# A nanobody against a *Maioricimonas rarisocia* domain

The target, a carboxypeptidase regulatory-like domain-containing protein: MRCFCLVLALMVTGCSSSPDDAPELVEYTGVVTLDGQPLGDAVVMFHPTQPGLNGAAGQTNADGEFSLVTGNRSGVTPGNYKVTVSRIVTKDGSPVSTDEGMDIEQLRMSGDASESIPDKYSALEQTQLTADITDSPETPPSFELTSS

The starting nanobody: QVQLVESGGGSVQAGGSLRLSCAASGTTSPLEAAGWFRQAPGKEREGVAALLVDFGLTYYADSVKGRFTVSLDNAKNTVYLQMNSLKPEDTALYYCAASLKPNPYFTGPSVYDYWGQGTQVTVSA

Computed backbone of the complex, before any changes:
Amino acid sequence: MRCFCLVLALMVTGCSSSPDDAPELVEYTGVVTLDGQPLGDAVVMFHPTQPGLNGAAGQTNADGEFSLVTGNRSGVTPGNYKVTVSRIVTKDGSPVSTDEGMDIEQLRMSGDASESIPDKYSALEQTQLTADITDSPETPPSFELTSS
Amino acid sequence: QVQLVESGGGSVQAGGSLRLSCAASGTTSPLEAAGWFRQAPGKEREGVAALLVDFGLTYYADSVKGRFTVSLDNAKNTVYLQMNSLKPEDTALYYCAASLKPNPYFTGPSVYDYWGQGTQVTVSA
């Protein structure tokens, strides 16, 4: 004489809400300068150094400030990263828009645009930039790049 | 050499759905970027959707936002394009493209080293 309907009803009320499976993200902001000047319109990429970590990316504003996103979420997973900074410019030095399906790589191959940031920062295989992201980010880091 | 083979194209009435698949073979390296491009008769090829794999970043053309979804199955090394609420204007030859290197400019076609032969999608009114 045990009513399984009451037990099933209680179990149903406690079971279907999925926990959030997304990794824990921390908010992360930083600043980029080139030769002491704020570097605007640059793409900043945080490449994970270990399997299983997602990358994070941001774009600098006119003050050289960026905030990271991972997928469609604000923040970055704590861990160790190699960092690249890229700023593609036309021959007159203007930044190239990344909107509206612009084929930036074709412009680079044709010589109509170029990477303005030295390979020691912009090329993944050569970058000297790193970041060690903790659970409690401290003072926003400054990536102080030099053109030489 | 990486080879991409599209499948899942066909004919469907407006409002219907199709799922395109793009199986990658000839590599043990995971895909780092993938994209879908299309070309309708008399039009230039256009980007439809793209994915920067390890970053979870996606791109969708304005004409397909909210209707199309790009994804990757890492275990099968297969890229998908889920196409919902199809319109006659979606009629085109659809190409899969892939790269083994991450690139922040992944929405443009020239970053992709590998291309499929295309699969036809036809949407009737």

The site combined a strand face (target V43, M45, F46, H47, A56 and S86), loops around target N54, G71 and G101, and a short helix containing target I104, E105 and Q106. The binder's CDR2 lay against the strands and neighbouring loops, while CDR3 reached from the strands to the helix. Residues are numbered sequentially along each chain, not by an antibody scheme.

Every structure here, and the effect of every swap, was inferred by computation rather than measured. Each round began from the working design, the best one so far.

## CDR2 and the strand face

Round 1 made L57F/P104E. Binder L57 had rested on target G71, and binder P104 on target V43 and M45. The result was predicted to be a far looser binder than the working design. No reliable pose emerged, so the cause was uncertain, but a charged glutamate would plausibly suit that nonpolar patch poorly.

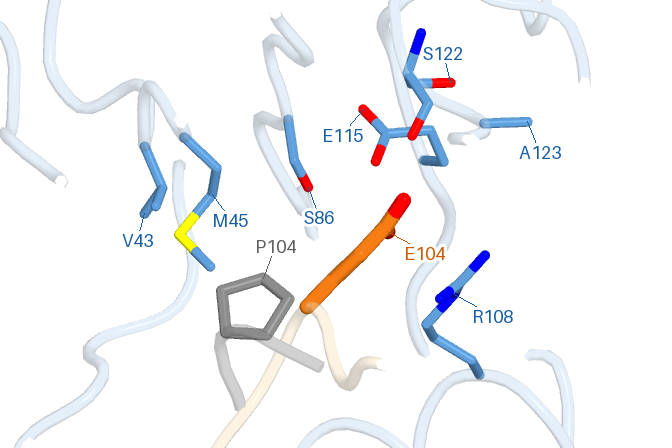
P104E near target V43 and M45, overlaid on the earlier pose, with the old side chain gray, the new one orange and target residues blue. Only one of the repeated predictions is pictured each time, with dashes for its possible hydrogen bonds; some don't hold up in repeat predictions, and the text doesn't count them.

Round 2 altered the binder by F55Y/Y59L. F55 had nestled among target M45, F46, H47, G55 and A56, its backbone hydrogen-bonded to target G71, while Y59 grazed target G101. The predicted grip was greatly loosened. The complex could not be modelled with confidence. The phenylalanine's niche may have lacked room for a hydroxyl, though losing the ring at 59 could also have mattered.

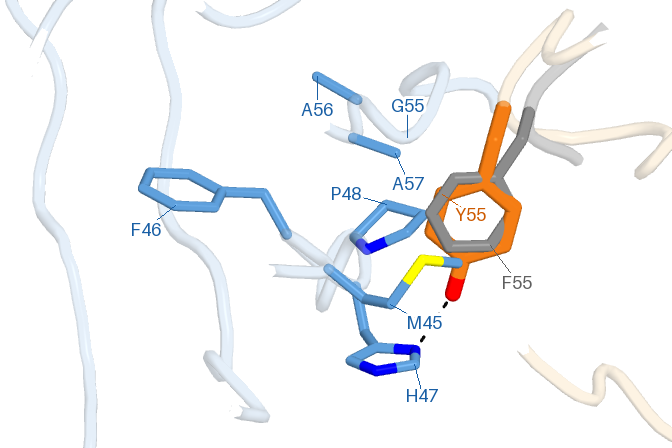
F55Y among target M45, F46, H47, G55 and A56.

## CDR3 and the target helix

Round 3 tried A33I/P109R. Binder A33, in CDR1, had no lasting target contact, and P109 lay against target D103. The pair was worth a look because it improved predicted binding, and it entered the working design. I33 also stayed clear of the target, and R109 only brushed D103. A positive charge might suit this acidic stretch, but the contacts did not explain the gain.

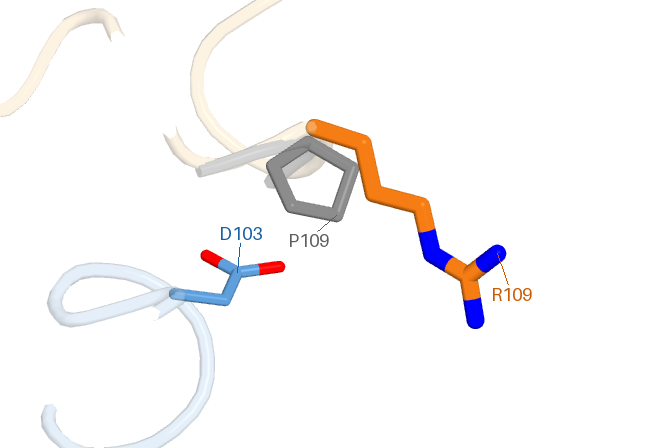
P109R beside target D103.

Round 4 made N103Y/S110L. Binder N103 had skimmed target E105. Binder S110 had hydrogen-bonded to target D103 through both backbone and side chain, and leaned on target E105 and Q106. In terms of predicted binding, this was a large step backward. The new tyrosine hydrogen-bonded to target E105 and R108, and the leucine kept the backbone bond. However, the pose shifted and binder L57 and Y59 lost contacts, suggesting that added bulk had displaced CDR2.

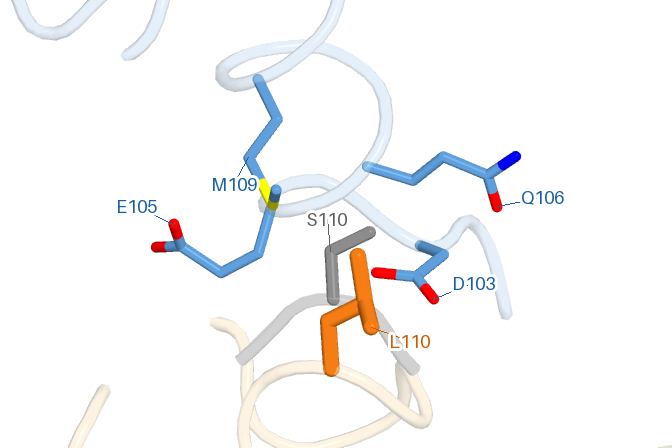
S110L beside target D103, E105 and Q106.

Round 5 tested D54F/S110V. Binder D54 had a backbone hydrogen bond to target G55, and S110 sat at the start of the target helix. Predicted affinity after these swaps was sharply reduced. No trustworthy pose remained to inspect, but either the large ring or the branched valine may have crowded its site.

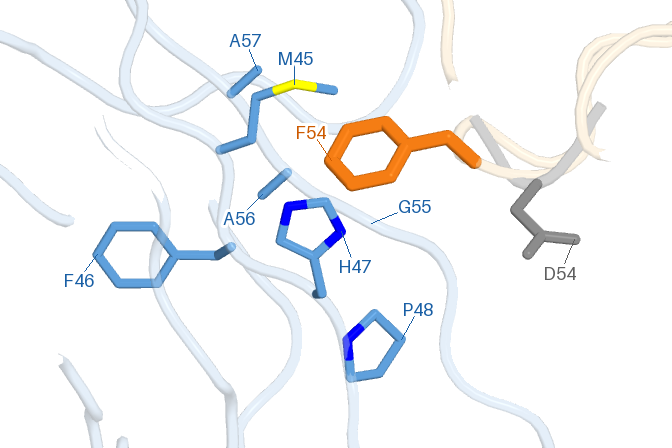
D54F near target H47, P48 and G55.

Round 6 made T107A/S110G. Binder T107 had lightly touched target G101 and M102, and S110 still held target D103. With these swaps, affinity was expected to stay about level, and the working design stood. A107 made only glancing contacts, and G110 lost the hydrogen bonds, while binder Y105 gained one to the backbone of target I88. Unless that compensated, smallness at 110 probably mattered more than the serine's bonds.

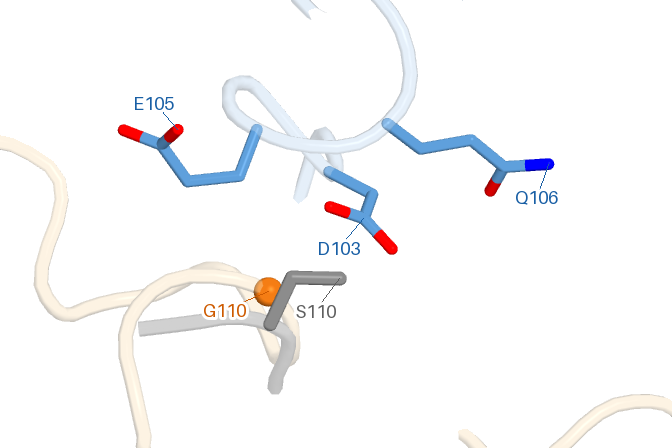
S110G beside target D103, E105 and Q106.

## The target loops and the strands beside them

Round 7 evaluated S29D/G56L. Binder S29 had no steady hold on the target, and G56 just reached target G71. The result was a tighter predicted binder, and both swaps were kept. D29 remained out of contact, but L56 settled against target N54. Binder D54 gained a backbone hydrogen bond to that asparagine, and binder Y59 closed onto target G101, although binder K65 lost a salt bridge to target E100. The leucine probably supplied packing that glycine could not.

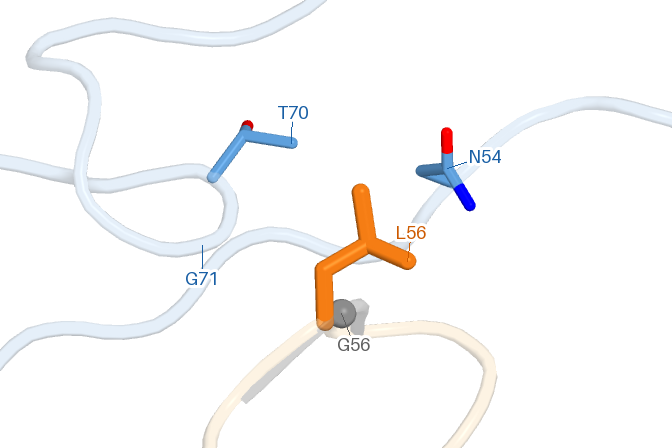
G56L near target N54, T70 and G71.

Round 8 altered the binder by F55W/P104A, replacing the ring in the strand niche and the proline on target V43 and M45. Its modelled grip was loosened. W55 added a hydrogen bond to the backbone of target A56 but lost target F46, while A104 kept both of proline's partners. The larger ring may have fitted less well, or CDR3 may have missed proline's rigidity.

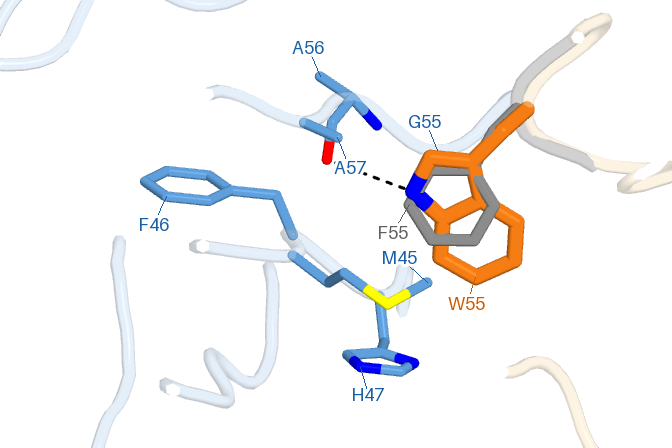
F55W among target M45, F46, H47 and A56.

Round 9 made L52V/Y59M. Binder L52 had brushed target M45, and Y59 had lain on target E100 and G101. This pair was notable because it severely impaired predicted binding. Neither new residue held a contact, and binder L57 came off target G71. A flexible methionine probably could not replace a flat ring against that loop, though the shorter valine may have contributed.

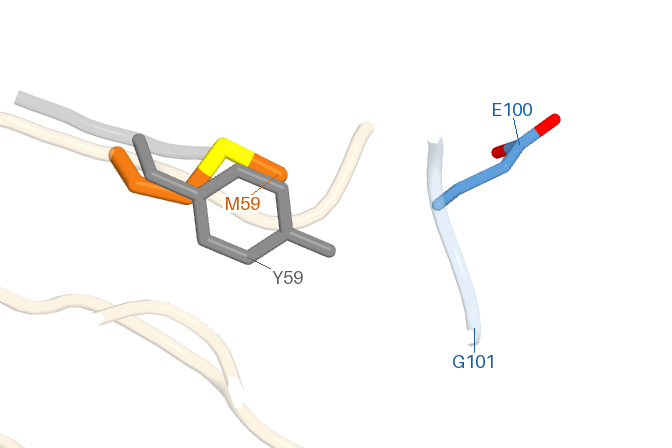
Y59M near target E100 and G101.

Round 10 tried P104V/G108H. Binder P104 had covered target V43 and M45, and G108 had skirted target G101, M102 and D103. In computed binding, this was a step backward. V104 kept proline's contacts and added target T98, and H108 hydrogen-bonded to the backbone of target D99, M102 and I104. Yet the pose moved, and binder Y105 lost its hydrogen bond to target S86. The new bonds apparently did not repay the rearrangement.

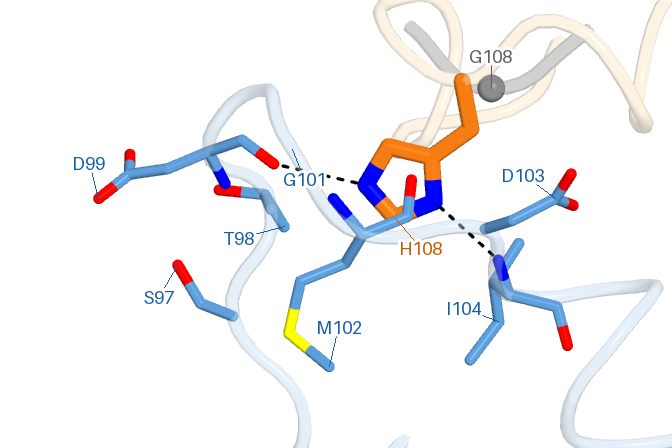
G108H near target D99, M102 and I104.

Round 11 made D54L/N103S. Binder D54 had bonded through its backbone to target N54 and G55, while binder N103 by then had no steady contact. Predicted affinity afterward was improved, and both swaps were carried forward. L54 preserved both bonds, S103 grazed target M45, and binder T107 gained a hydrogen bond to the backbone of target G101. Removing an unpaired charge near an acidic target may have helped, but neither swap was tested alone.

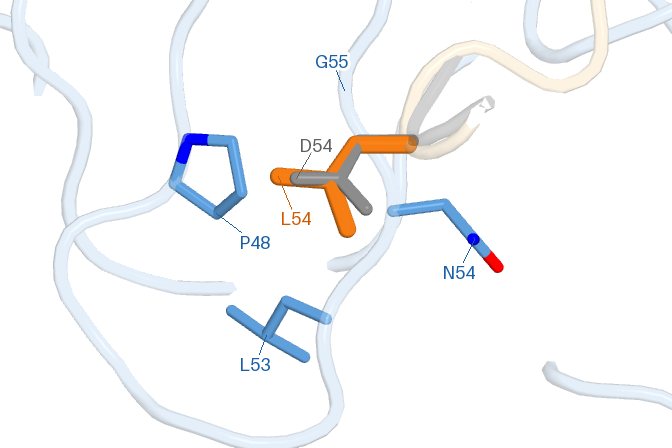
D54L near target P48, L53, N54 and G55.

## The CDR3 tip

Round 12 tested L56F/P104G. Binder L56 had rested on target N54, and P104 on target V43 and M45. With these swaps, affinity was expected to fall steeply. F56 still met the asparagine, but G104 scarcely reached its patch, and binder L54, Y105 and T107 each lost a hydrogen bond. Glycine likely removed both packing and loop stiffness, and the ring at 56 may have disturbed CDR2.

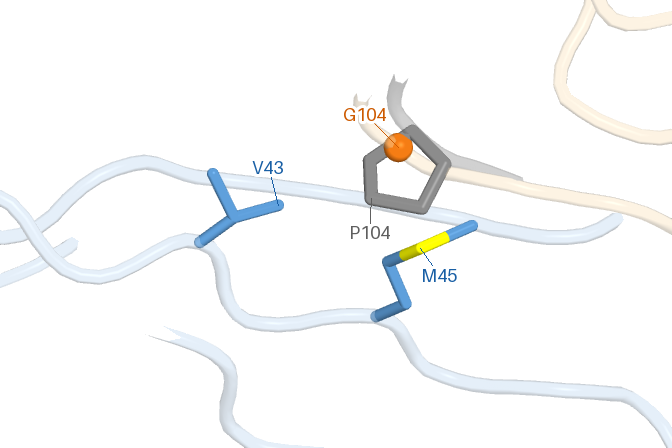
P104G beside target V43 and M45.

Round 13 evaluated L56H/Y105M. Binder L56 had packed on target N54, while Y105 hydrogen-bonded to target S86 and lay against target I88 and I104. The result was predicted to be a much looser binder. H56 hydrogen-bonded to the asparagine and M105 still met both isoleucines, but the S86 bond vanished and the pose shifted. A rigid ring at 105 may have been needed to seat CDR3.

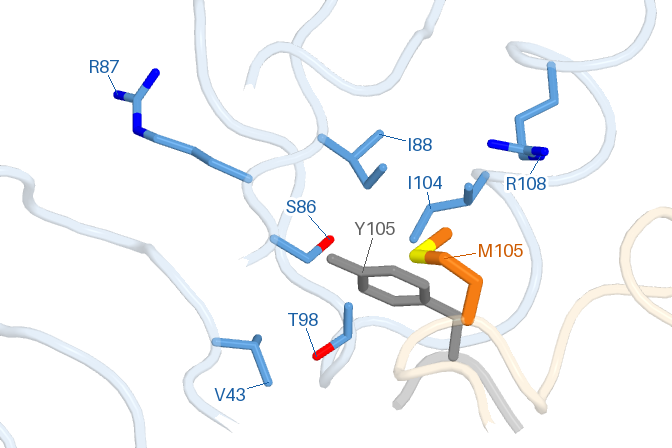
Y105M near target S86, I88 and I104.

Round 14 altered the binder by Y105F/V111I. Y105 had bridged target S86 and the two isoleucines, and V111 had leaned on target E105. The predicted grip stayed much as it was, and neither swap was adopted. F105 packed on target I88, T98 and I104 without the hydrogen bond, and I111 kept valine's contact. Tyrosine's ring therefore seemed more important than its hydroxyl.

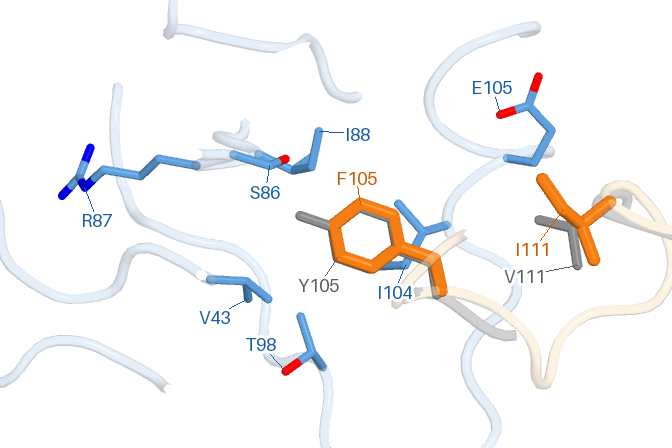
Y105F/V111I near target S86, I88, I104 and E105.

Round 15 made Y59V/Y105S, replacing the binder tyrosines that lay on target E100 and G101 and on target I88 and I104. The pair merited attention because it greatly weakened predicted binding. S105 touched nothing steadily, V59 moved onto target M102, and in the shifted pose binder F55 and L57 let go of target G71. Removing both rings probably deprived each loop of an anchor.

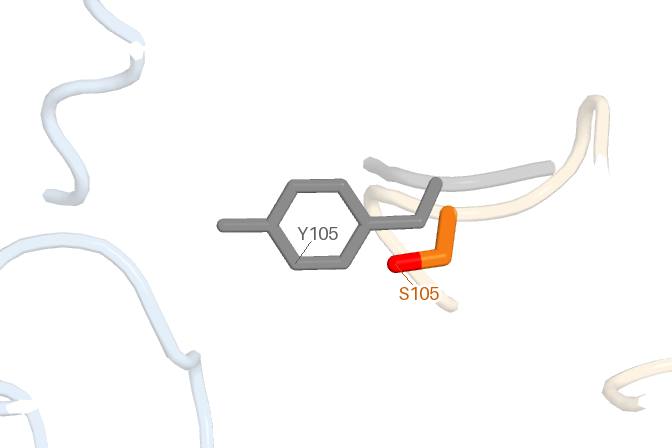
Y105S, with the old binder overlaid on the new pose.

## The acidic stretch and its neighbours

Round 16 tried Y59D/S110R. Binder Y59 had covered target E100 and G101, and S110 had hydrogen-bonded to target D103 and Q106. For predicted binding, this was a setback. The pose shifted, D59 only grazed target M102, and R110 found no steady partner. Aspartate was probably unwelcome near target E100, and arginine too long for the serine's place.

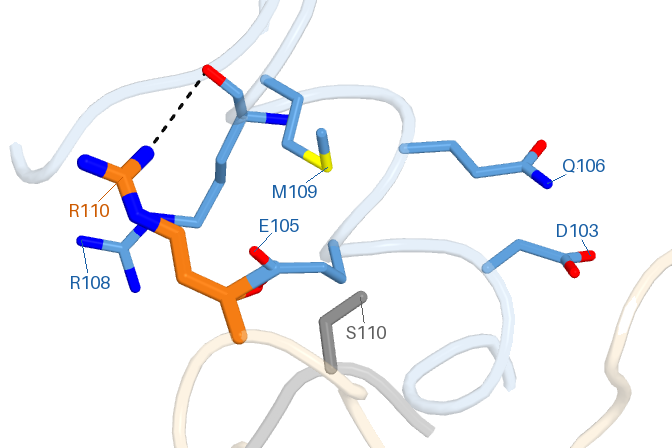
S110R near target D103, E105 and Q106.

Round 17 made Y59F/S110R, replacing the same binder residues on the target's E100 loop and helix. Predicted affinity after these swaps was greatly reduced. F59 lost the loop, R110 rested only on target E105, and binder V111 lost that glutamate. Tyrosine's hydroxyl may have mattered at 59, but the accompanying arginine prevented a firm conclusion.

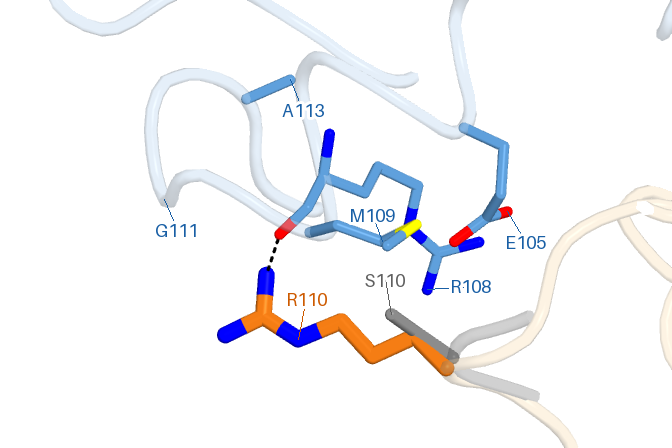
S110R near target E105, R108 and M109, with the old binder overlaid on the new pose.

Round 18 tested Y59L/Y105W. Binder Y59 had rested on target E100 and G101, and Y105 against target S86, I88 and I104. With these swaps, affinity was expected to drop markedly. W105 kept tyrosine's contacts and added target T98, but L59 left its loop for target A9, and binder S110 lost its bonds to target D103. Leucine may have failed as an anchor, or tryptophan may have nudged CDR3 aside.

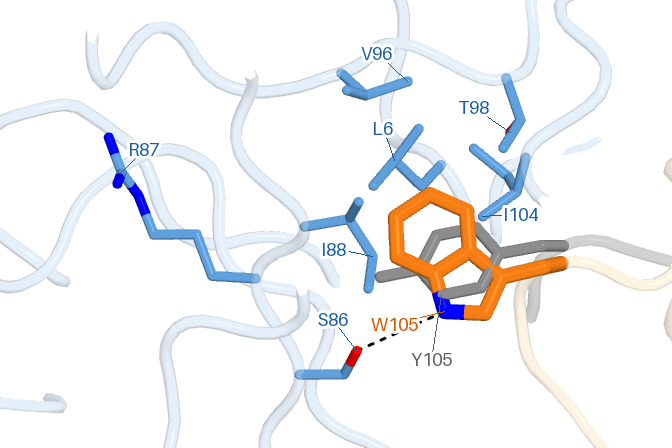
Y105W near target S86, I88, T98 and I104.

## The whole interface

The best design came from round 11 and carried S29D/A33I/D54L/G56L/N103S/P109R. It was predicted to bind far better than the starting nanobody, with a confidently modelled interface.

Its sequence: QVQLVESGGGSVQAGGSLRLSCAASGTTDPLEIAGWFRQAPGKEREGVAALLVLFLLTYYADSVKGRFTVSLDNAKNTVYLQMNSLKPEDTALYYCAASLKPSPYFTGRSVYDYWGQGTQVTVSA

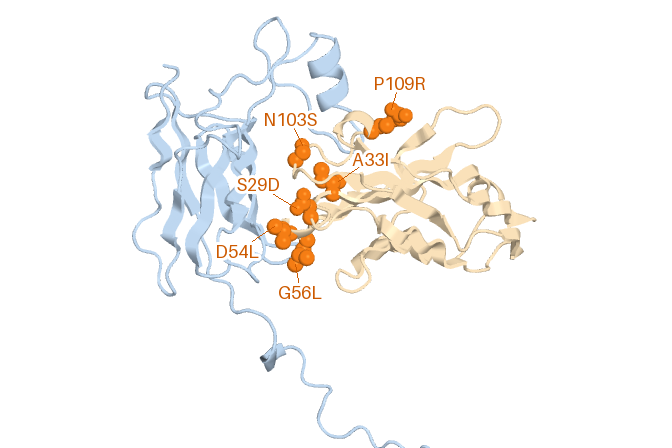
The final complex, with the target pale blue, the binder pale orange and side chains that differ from the start as orange spheres.

Because swaps came in pairs, each positional preference remained an inference. In CDR2, the predictions favored phenylalanine at 55 in the niche around target M45 and H47, leucines at 54, 56 and 57 along the target's N54 and G71 loops, and tyrosine at 59 over target E100 and G101. In CDR3, they favored proline at 104 on target V43 and M45, tyrosine or phenylalanine at 105 against target I88 and I104, and a small serine or glycine at 110 beside target D103, with valine or isoleucine at 111.

They disfavored replacing binder Y59 or P104, enlarging F55, losing the ring at 105, and adding bulk at 110. New hydrogen bonds that came with a shifted pose did not improve predicted binding; the favored designs kept both loops seated.